Student: The target is the biotin carboxyl carrier protein of acetyl-CoA carboxylase from Nostoc sp.

Target sequence: PLDFNEIRQLLTTIAQTDIAEVTLKSDDFELTVRKAVGVNNSVVPVVTAPLSGVVGSGLPSAIPIVAHAAPSPSPEPGTSRAADHAVTSSGSQPGAKIIDQKLAEVASPMVGTFYRAPAPGEAVFVEVGDRIRQGQTVCIIEAMKLMNEIEADVSGQVIEILVQNGEPVEYNQPLMRIKPD

Starting minibinder: SELDEFLRNIGLILAPFVSREFLRILMRMIRSLVRARRRRLRRVRRRAHHHGPALRRLARRLRRMRIFVKVRVNPPHGRPRVFRLRKELDLDQ

Predicted complex (target, then binder):
Amino acid sequence: PLDFNEIRQLLTTIAQTDIAEVTLKSDDFELTVRKAVGVNNSVVPVVTAPLSGVVGSGLPSAIPIVAHAAPSPSPEPGTSRAADHAVTSSGSQPGAKIIDQKLAEVASPMVGTFYRAPAPGEAVFVEVGDRIRQGQTVCIIEAMKLMNEIEADVSGQVIEILVQNGEPVEYNQPLMRIKPD
Amino acid sequence: SELDEFLRNIGLILAPFVSREFLRILMRMIRSLVRARRRRLRRVRRRAHHHGPALRRLARRLRRMRIFVKVRVNPPHGRPRVFRLRKELDLDQ
């Protein structure tokens, strides 16, 4: 049903703009175009400066501050008991790990209404404390009768959900905070 | 129509982030997919009139068409944006 010339025009338009990926899918049709890769067999988008080896300033700062706050214990190891138990309970830290490790935010790409579940009465996508994976749907923003599924950009743990179900949101409004793995 | 409303709303959502030419092409592609689905629905409905419940069930499934559009925009200055727009169309509308 799609004309080859239409696909070529789409590719040309994508190449001339800031669009990095387009997918059009229906029940019996799927087209995906990616500017950096063009096909699905390349897992790493090499054109858009993959993270590995591209940072011109050599080492990303070894995050020594993070390592120092609770180095081994933070790294999942069981030694956590020693290091964490030695933590002087600073009374100013509700949530003992508020030492702000850099949190990732999930922000709304559009004005709309925030929903935590795919439909009324269904289980929410995520709760505070849940572990999530990159690409996992975490909420929906509905605008103009269209549902926009919002996916996590990183794997990690949900630390905070900043918006209530059914609440309106604006462009770039933070929706939740994720502690990256 | 429901399709016209859907396309208008896609345009309103995406217009600040994509070119008009892209939107025109995208909308034309979506219209083409819907036309093809409508043709199939008509064919199945003609046969279902005389062929019993399996074709009637197929016609009911074909009446609803799910469409998903993903657009990722990586501007040179500013935050990347991803739109994942989903709609189920009733082809009798």

The structures, and whether each change strengthens, weakens or preserves binding, are computed rather than measured.

Could you help me understand how R84K and K87F, in the binder's second strand, affect recognition of the target?

Tutor: Predicted recognition improves. K84 keeps arginine's backbone pairing with target E149 and salt bridge to E151, and adds a bridge to E149. F87 rests against target L146 as lysine did, but offers a more hydrophobic surface. Either change could be responsible, and both enter the parent sequence, on which the next variant builds.

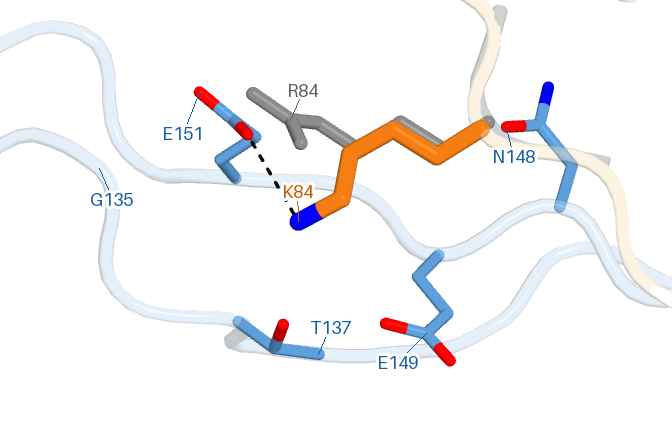
R84K, with the old side chain gray, the new one orange, and target T137, N148, E149 and E151 blue. Each close-up shows one of several predicted models, with close polar atoms joined by dashes; only those that persist from model to model count as bonds in the text.

Student: With A36E in the second helix, N74V and P76K in a loop, and R81Q in the second strand, would you call the binder stronger or weaker?

Tutor: Slightly stronger, as modelled. E36 settles against target P1, which alanine only grazed. V74 preserves the backbone bond to target D18 and contact with A20, K76 stays peripheral, and Q81 gives up a hydrogen bond to target N172. No clear cause emerges, but all four carry forward.

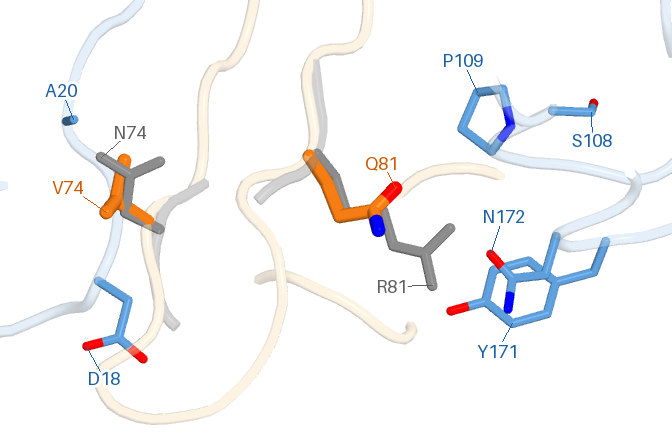
N74V and R81Q with target D18, A20, P109 and N172.

Student: If F17I in the first helix, F25 replacing isoleucine in the second (I25F), and R86W in the second strand were the only differences, would binding remain the same?

Tutor: No, it is predicted to increase slightly. W86 trades a salt bridge with target E149 for packing and a hydrogen bond, while still lying against M147. I17 loses target Y171, and F25 shifts from target Q9 and L10 to E6 and Q9. The broad indole ring may offset the losses. All three join the parent sequence.

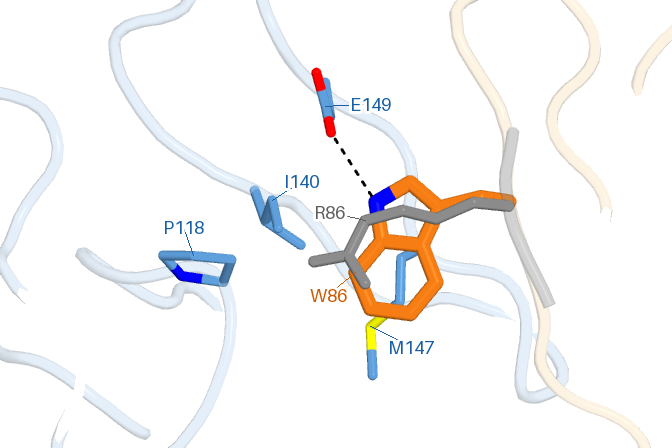
R86W with target P118, I140, M147 and E149.

Student: Pick the word for binding with V73I, in the first strand, plus W86R: stronger or weaker?

Tutor: Weaker, by prediction. I73 touches target D18 and I19 just as valine does. R86 regains the salt bridge to target E149 but no longer packs against it, suggesting that charge does not replace the ring's coverage. Neither is kept.

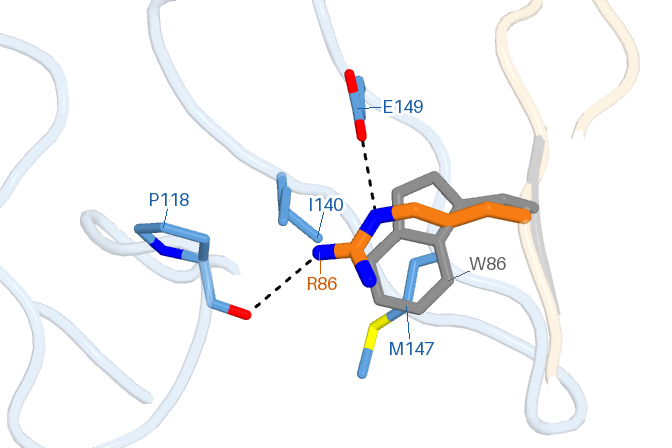
W86R with target P118, M147 and E149.

Student: How does the loop change V74H affect recognition?

Tutor: Predicted recognition looks essentially the same. Histidine adds contact with target V87 and retains both the A20 contact and the D18 backbone bond, which needs no particular side chain. Valine stays.

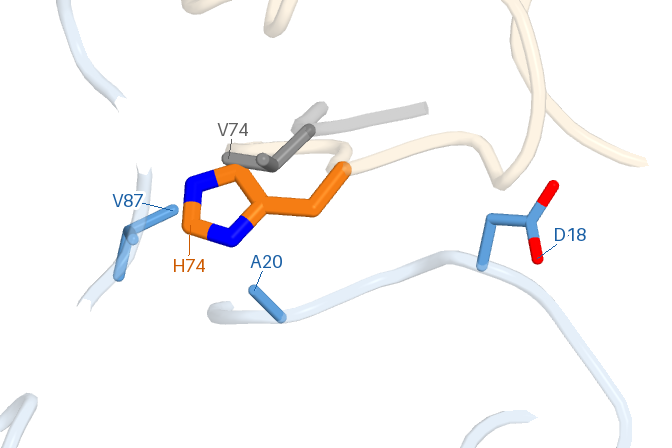
V74H with target D18, A20 and V87.

Student: Would V71L and F83Y, one in each strand, make a stronger or weaker binder?

Tutor: Weaker, in the calculation. L71 reaches target V22, but Y83 loses phenylalanine's hold on target M110, as does binder I13. The added hydroxyl may suit that nonpolar spot poorly, or leucine may disturb its strand's packing. Both are dropped.

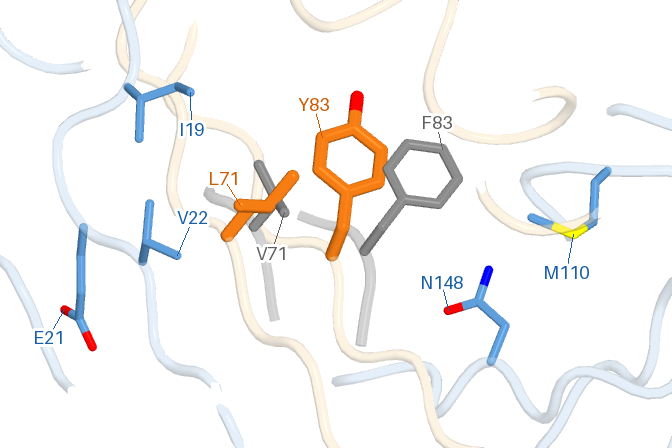
V71L and F83Y with target I19, V22 and M110.

Student: Would binding remain the same with R72N in the first strand and K84Y and W86F in the second?

Tutor: No, it is expected to fall sharply. In the parent sequence, R72 forms a salt bridge with target E21, K84 bridges to E149 and E151, and W86 hydrogen-bonds to E149. The replacements remove those charges and the indole donor, a plausible cause, but this variant cannot be placed reliably on the target, so its contacts are unknown. It is set aside.

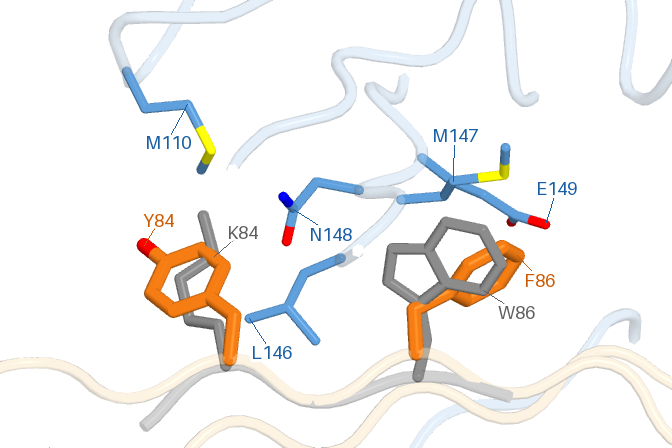
K84Y and W86F near target M147, N148 and E149, with the old binder overlaid on the new pose.

Student: Which word fits E21S in the binder's second helix together with V73N: stronger or weaker?

Tutor: Neither; predicted binding is about equal. S21 loses a hydrogen bond to target T13, while N73 exchanges packing on target I19 for a hydrogen bond to its backbone. These effects may be small or may cancel. The parent sequence stands.

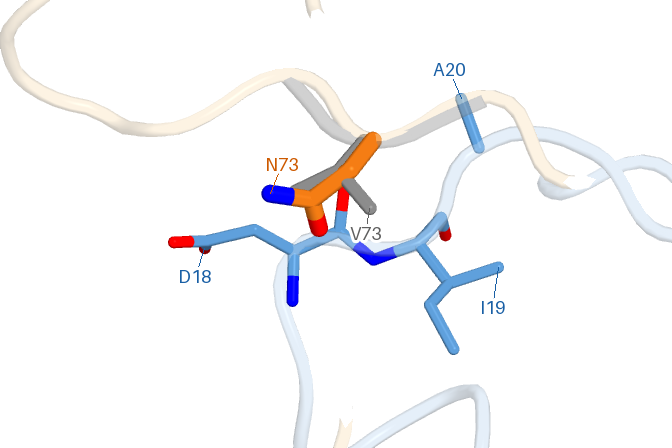
V73N with target D18, I19 and A20.

Student: What happens to recognition with F25T, the first-strand changes I67Y and R72I, and P75F in the loop?

Tutor: Modelled recognition suffers. I72 keeps its backbone bonds but cannot form arginine's salt bridge to target E21. T25 swaps target E6 for L10, Y67 leans on target S26, and F75 hardly reaches the target. The lost bridge is a plausible cause, though not isolated. None is retained.

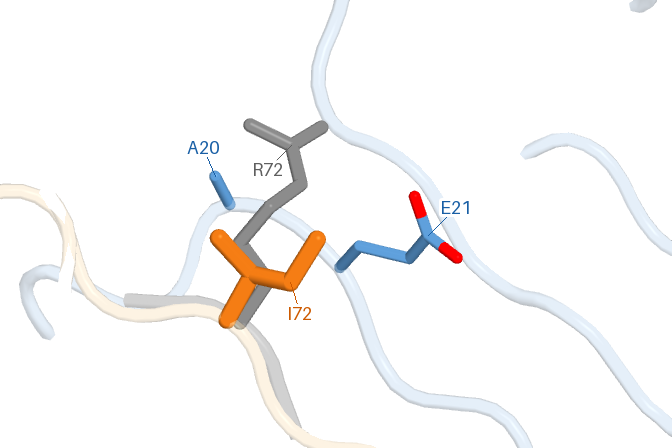
R72I with target A20 and E21.

Student: Would you call the binder stronger or weaker with S32R in the second helix, R56A in the third, and W86R?

Tutor: Weaker, as predicted here. R32 gains contact with target L2 and a salt bridge to E6, while position 56 makes no lasting contact either way. R86 again gives up packing on target E149, which may outweigh those gains. The parent sequence is unchanged.

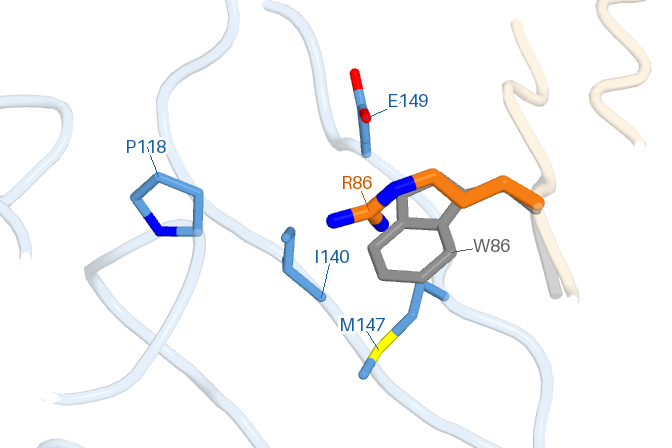
W86R with target I140, M147 and E149.

Student: If I67W were the only difference from the parent sequence, would binding remain the same?

Tutor: No, computed binding decreases. Tryptophan lies across target L24, K25 and S26, which isoleucine only brushes, but binder L33 loses target L24 and binder F6 loses L146. Its bulk may unsettle the fit elsewhere, so isoleucine stays.

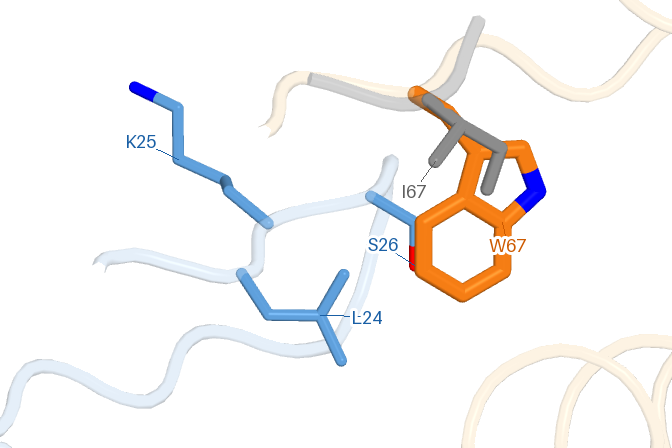
I67W with target L24, K25 and S26.

Student: Stronger or weaker for the variant with F22S in the second helix and K70S in the first strand?

Tutor: Neither; they are predicted to be about equal. S22 surrenders packing against target L10, T13, I19 and V22. S70 loses salt bridges to target E21 and E151, keeping its backbone pairing with T23. The contacts don't explain why such losses are tolerated. Neither change is adopted.

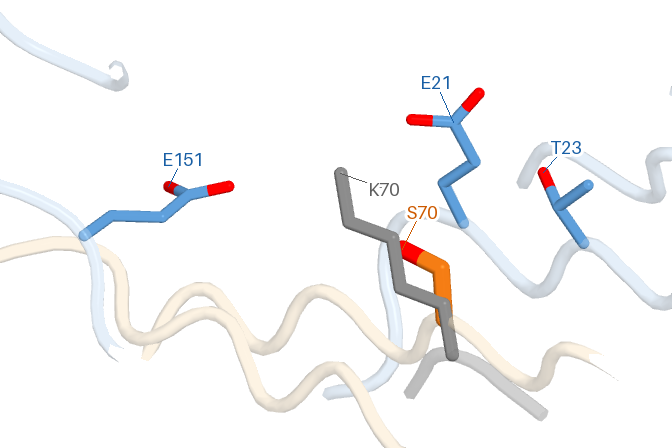
K70S with target E21, T23 and E151.

Student: Could you explain the effect of R72L and K84R on recognition?

Tutor: Recognition is predicted to suffer. L72 touches target A20 and E21 but loses the salt bridge. R84 bridges to target E151 without lysine's bridge to E149 or hydrogen bond to T137. Reduced charge pairing on either strand could account for it, and both are discarded.

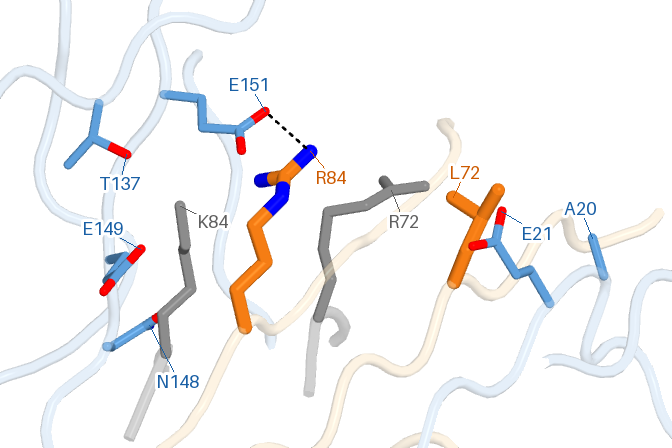
K84R and R72L with target E21, T137, E149 and E151.

Student: Would V18D in the loop after the first helix, M29W in the second helix, and F87W give a stronger or weaker binder?

Tutor: Weaker, according to the model. D18 loses valine's contact with target I19, a hydrophobic partner ill suited to a charge. W29 trades target L10 and L31 for K25 and F29. W87 still meets target L146, but binder F6 and N9 no longer do. Any could contribute, and none carries forward.

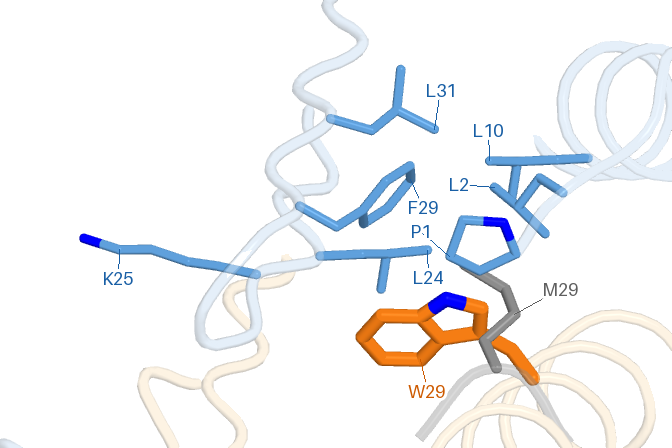
M29W with target L2, L10, L24, K25, F29 and L31.

Student: With only K84R and W86R, would binding stay the same?

Tutor: No, predicted binding drops greatly. Backbone pairing survives, but target E149 loses its salt bridge from position 84 and the ring at 86, which also stops packing against target M147. R86's own bridge to E149 apparently cannot compensate. The parent sequence keeps K84 and W86.

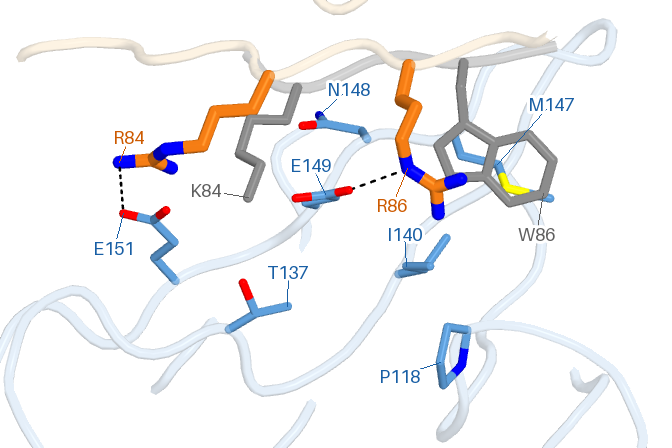
K84R and W86R with target T137, M147, E149 and E151.

Student: Pick the word for L12R, in the first helix, with S32R and W86R: stronger or weaker?

Tutor: Weaker, computationally. R12 rests on target M144 as leucine does, and R32 bonds to target P1 and E6. R86 reaches the backbone of target P118 but loses packing on E149. Extra polar contacts again seem a poor exchange for tryptophan, and the variant is dropped.

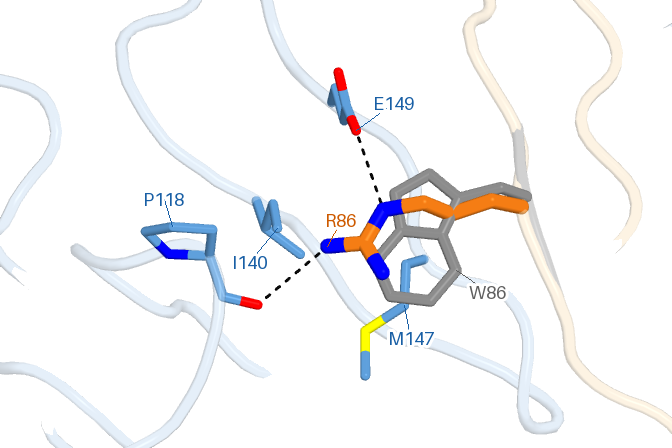
W86R with target P118, I140, M147 and E149.

Student: How do F6Y in the first helix and L85F in the second strand affect recognition?

Tutor: Predicted recognition improves slightly. Y6 keeps phenylalanine's contacts with target K145 and L146. F85 retains target N148 and also reaches L146, perhaps filling out the hydrophobic cluster there, though its effect is not separated from Y6's. Both enter the parent sequence.

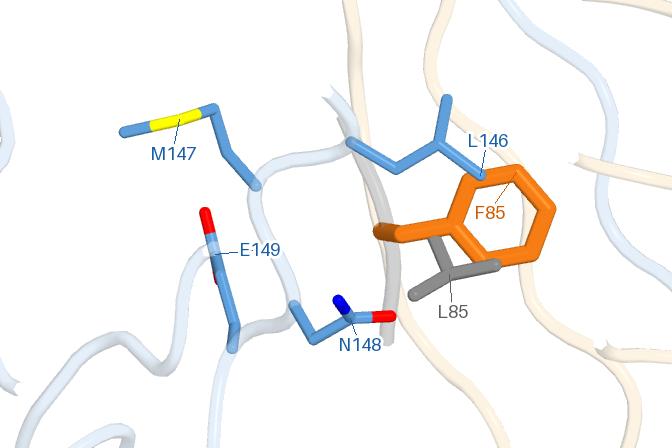
L85F with target L146 and N148.

Student: If S32K and W86R were made, would the binder be stronger or weaker?

Tutor: Much weaker, in the prediction. K32 gains bonds to target P1 and E6. However, W86 covers target I140, M147 and E149 and pairs with M147's backbone, whereas R86 makes only a salt bridge to E149. That suggests a loosened strand pairing. Neither is kept.

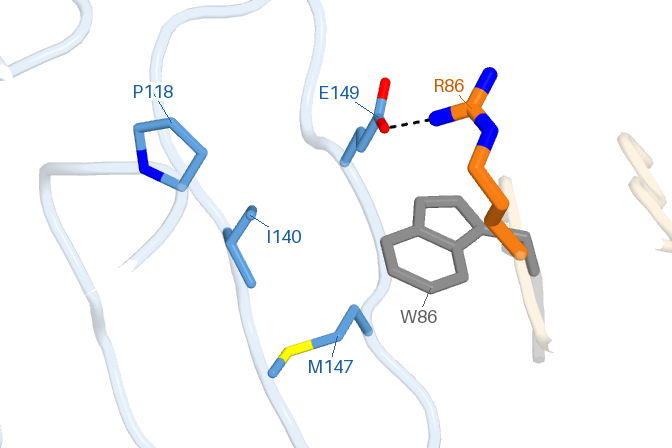
W86R with target I140, M147 and E149.

Student: If F25I were the only difference, would binding remain the same?

Tutor: No, it is expected to increase slightly. Restoring isoleucine moves this helix position from target E6 and L10 to Q9 and L10, and binder R28 now lies against E6. The smaller side chain may let the helices fit more comfortably. It is kept.

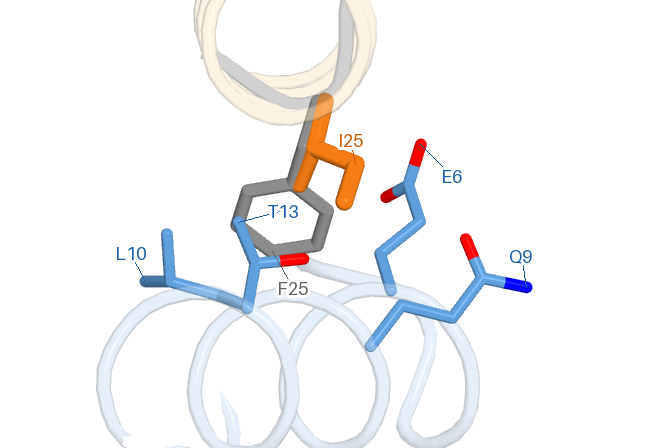
F25I near target E6, Q9 and L10, with the old binder overlaid on the new pose.

Student: Which design is best overall?

Tutor: That variant, which has a confidently modelled interface and is predicted to bind far better than the starting design.

Final sequence: SELDEYLRNIGLILAPIVSREFLRILMRMIRSLVRERRRRLRRVRRRAHHHGPALRRLARRLRRMRIFVKVRVVPKHGRPQVFKFWFELDLDQ

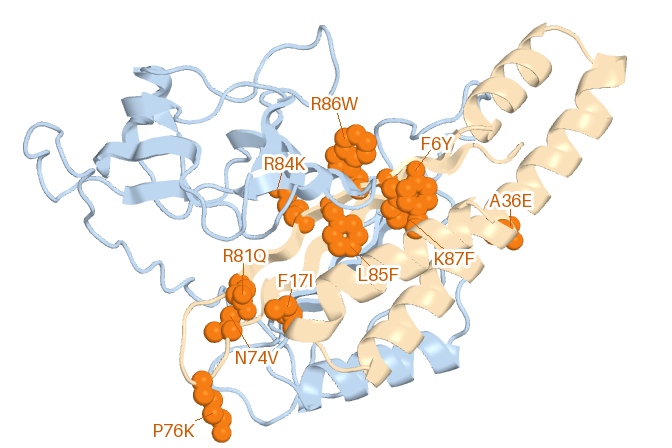
The final complex, with the target pale blue, the binder pale orange and side chains that differ from the start as orange spheres.

Student: What does this target want from a binder?

Tutor: The predictions favor pairing backbones with two target segments, D18 to K25 and M147 to E149. Along the first, they favor binder R72 beside target E21. Along the second, they favor K84 between target E149 and E151, and W86 over M147 and E149. Every variant replacing one of those three fares worse, although always alongside other changes.

They also favor largely hydrophobic side chains: binder Y6, I10, I13, F85 and F87 around target L146, F83 on M110, V18 on I19, and I25, M29 and L33 against the patch containing target L10 and L24. Binder position 74 accepts valine or histidine.

They argue against tryptophan at 67 and, less directly, arginine at 84 or 86, an uncharged residue at 72, and added polarity at 18 or 83. A new salt bridge from position 32 never rescues a variant that gives up W86.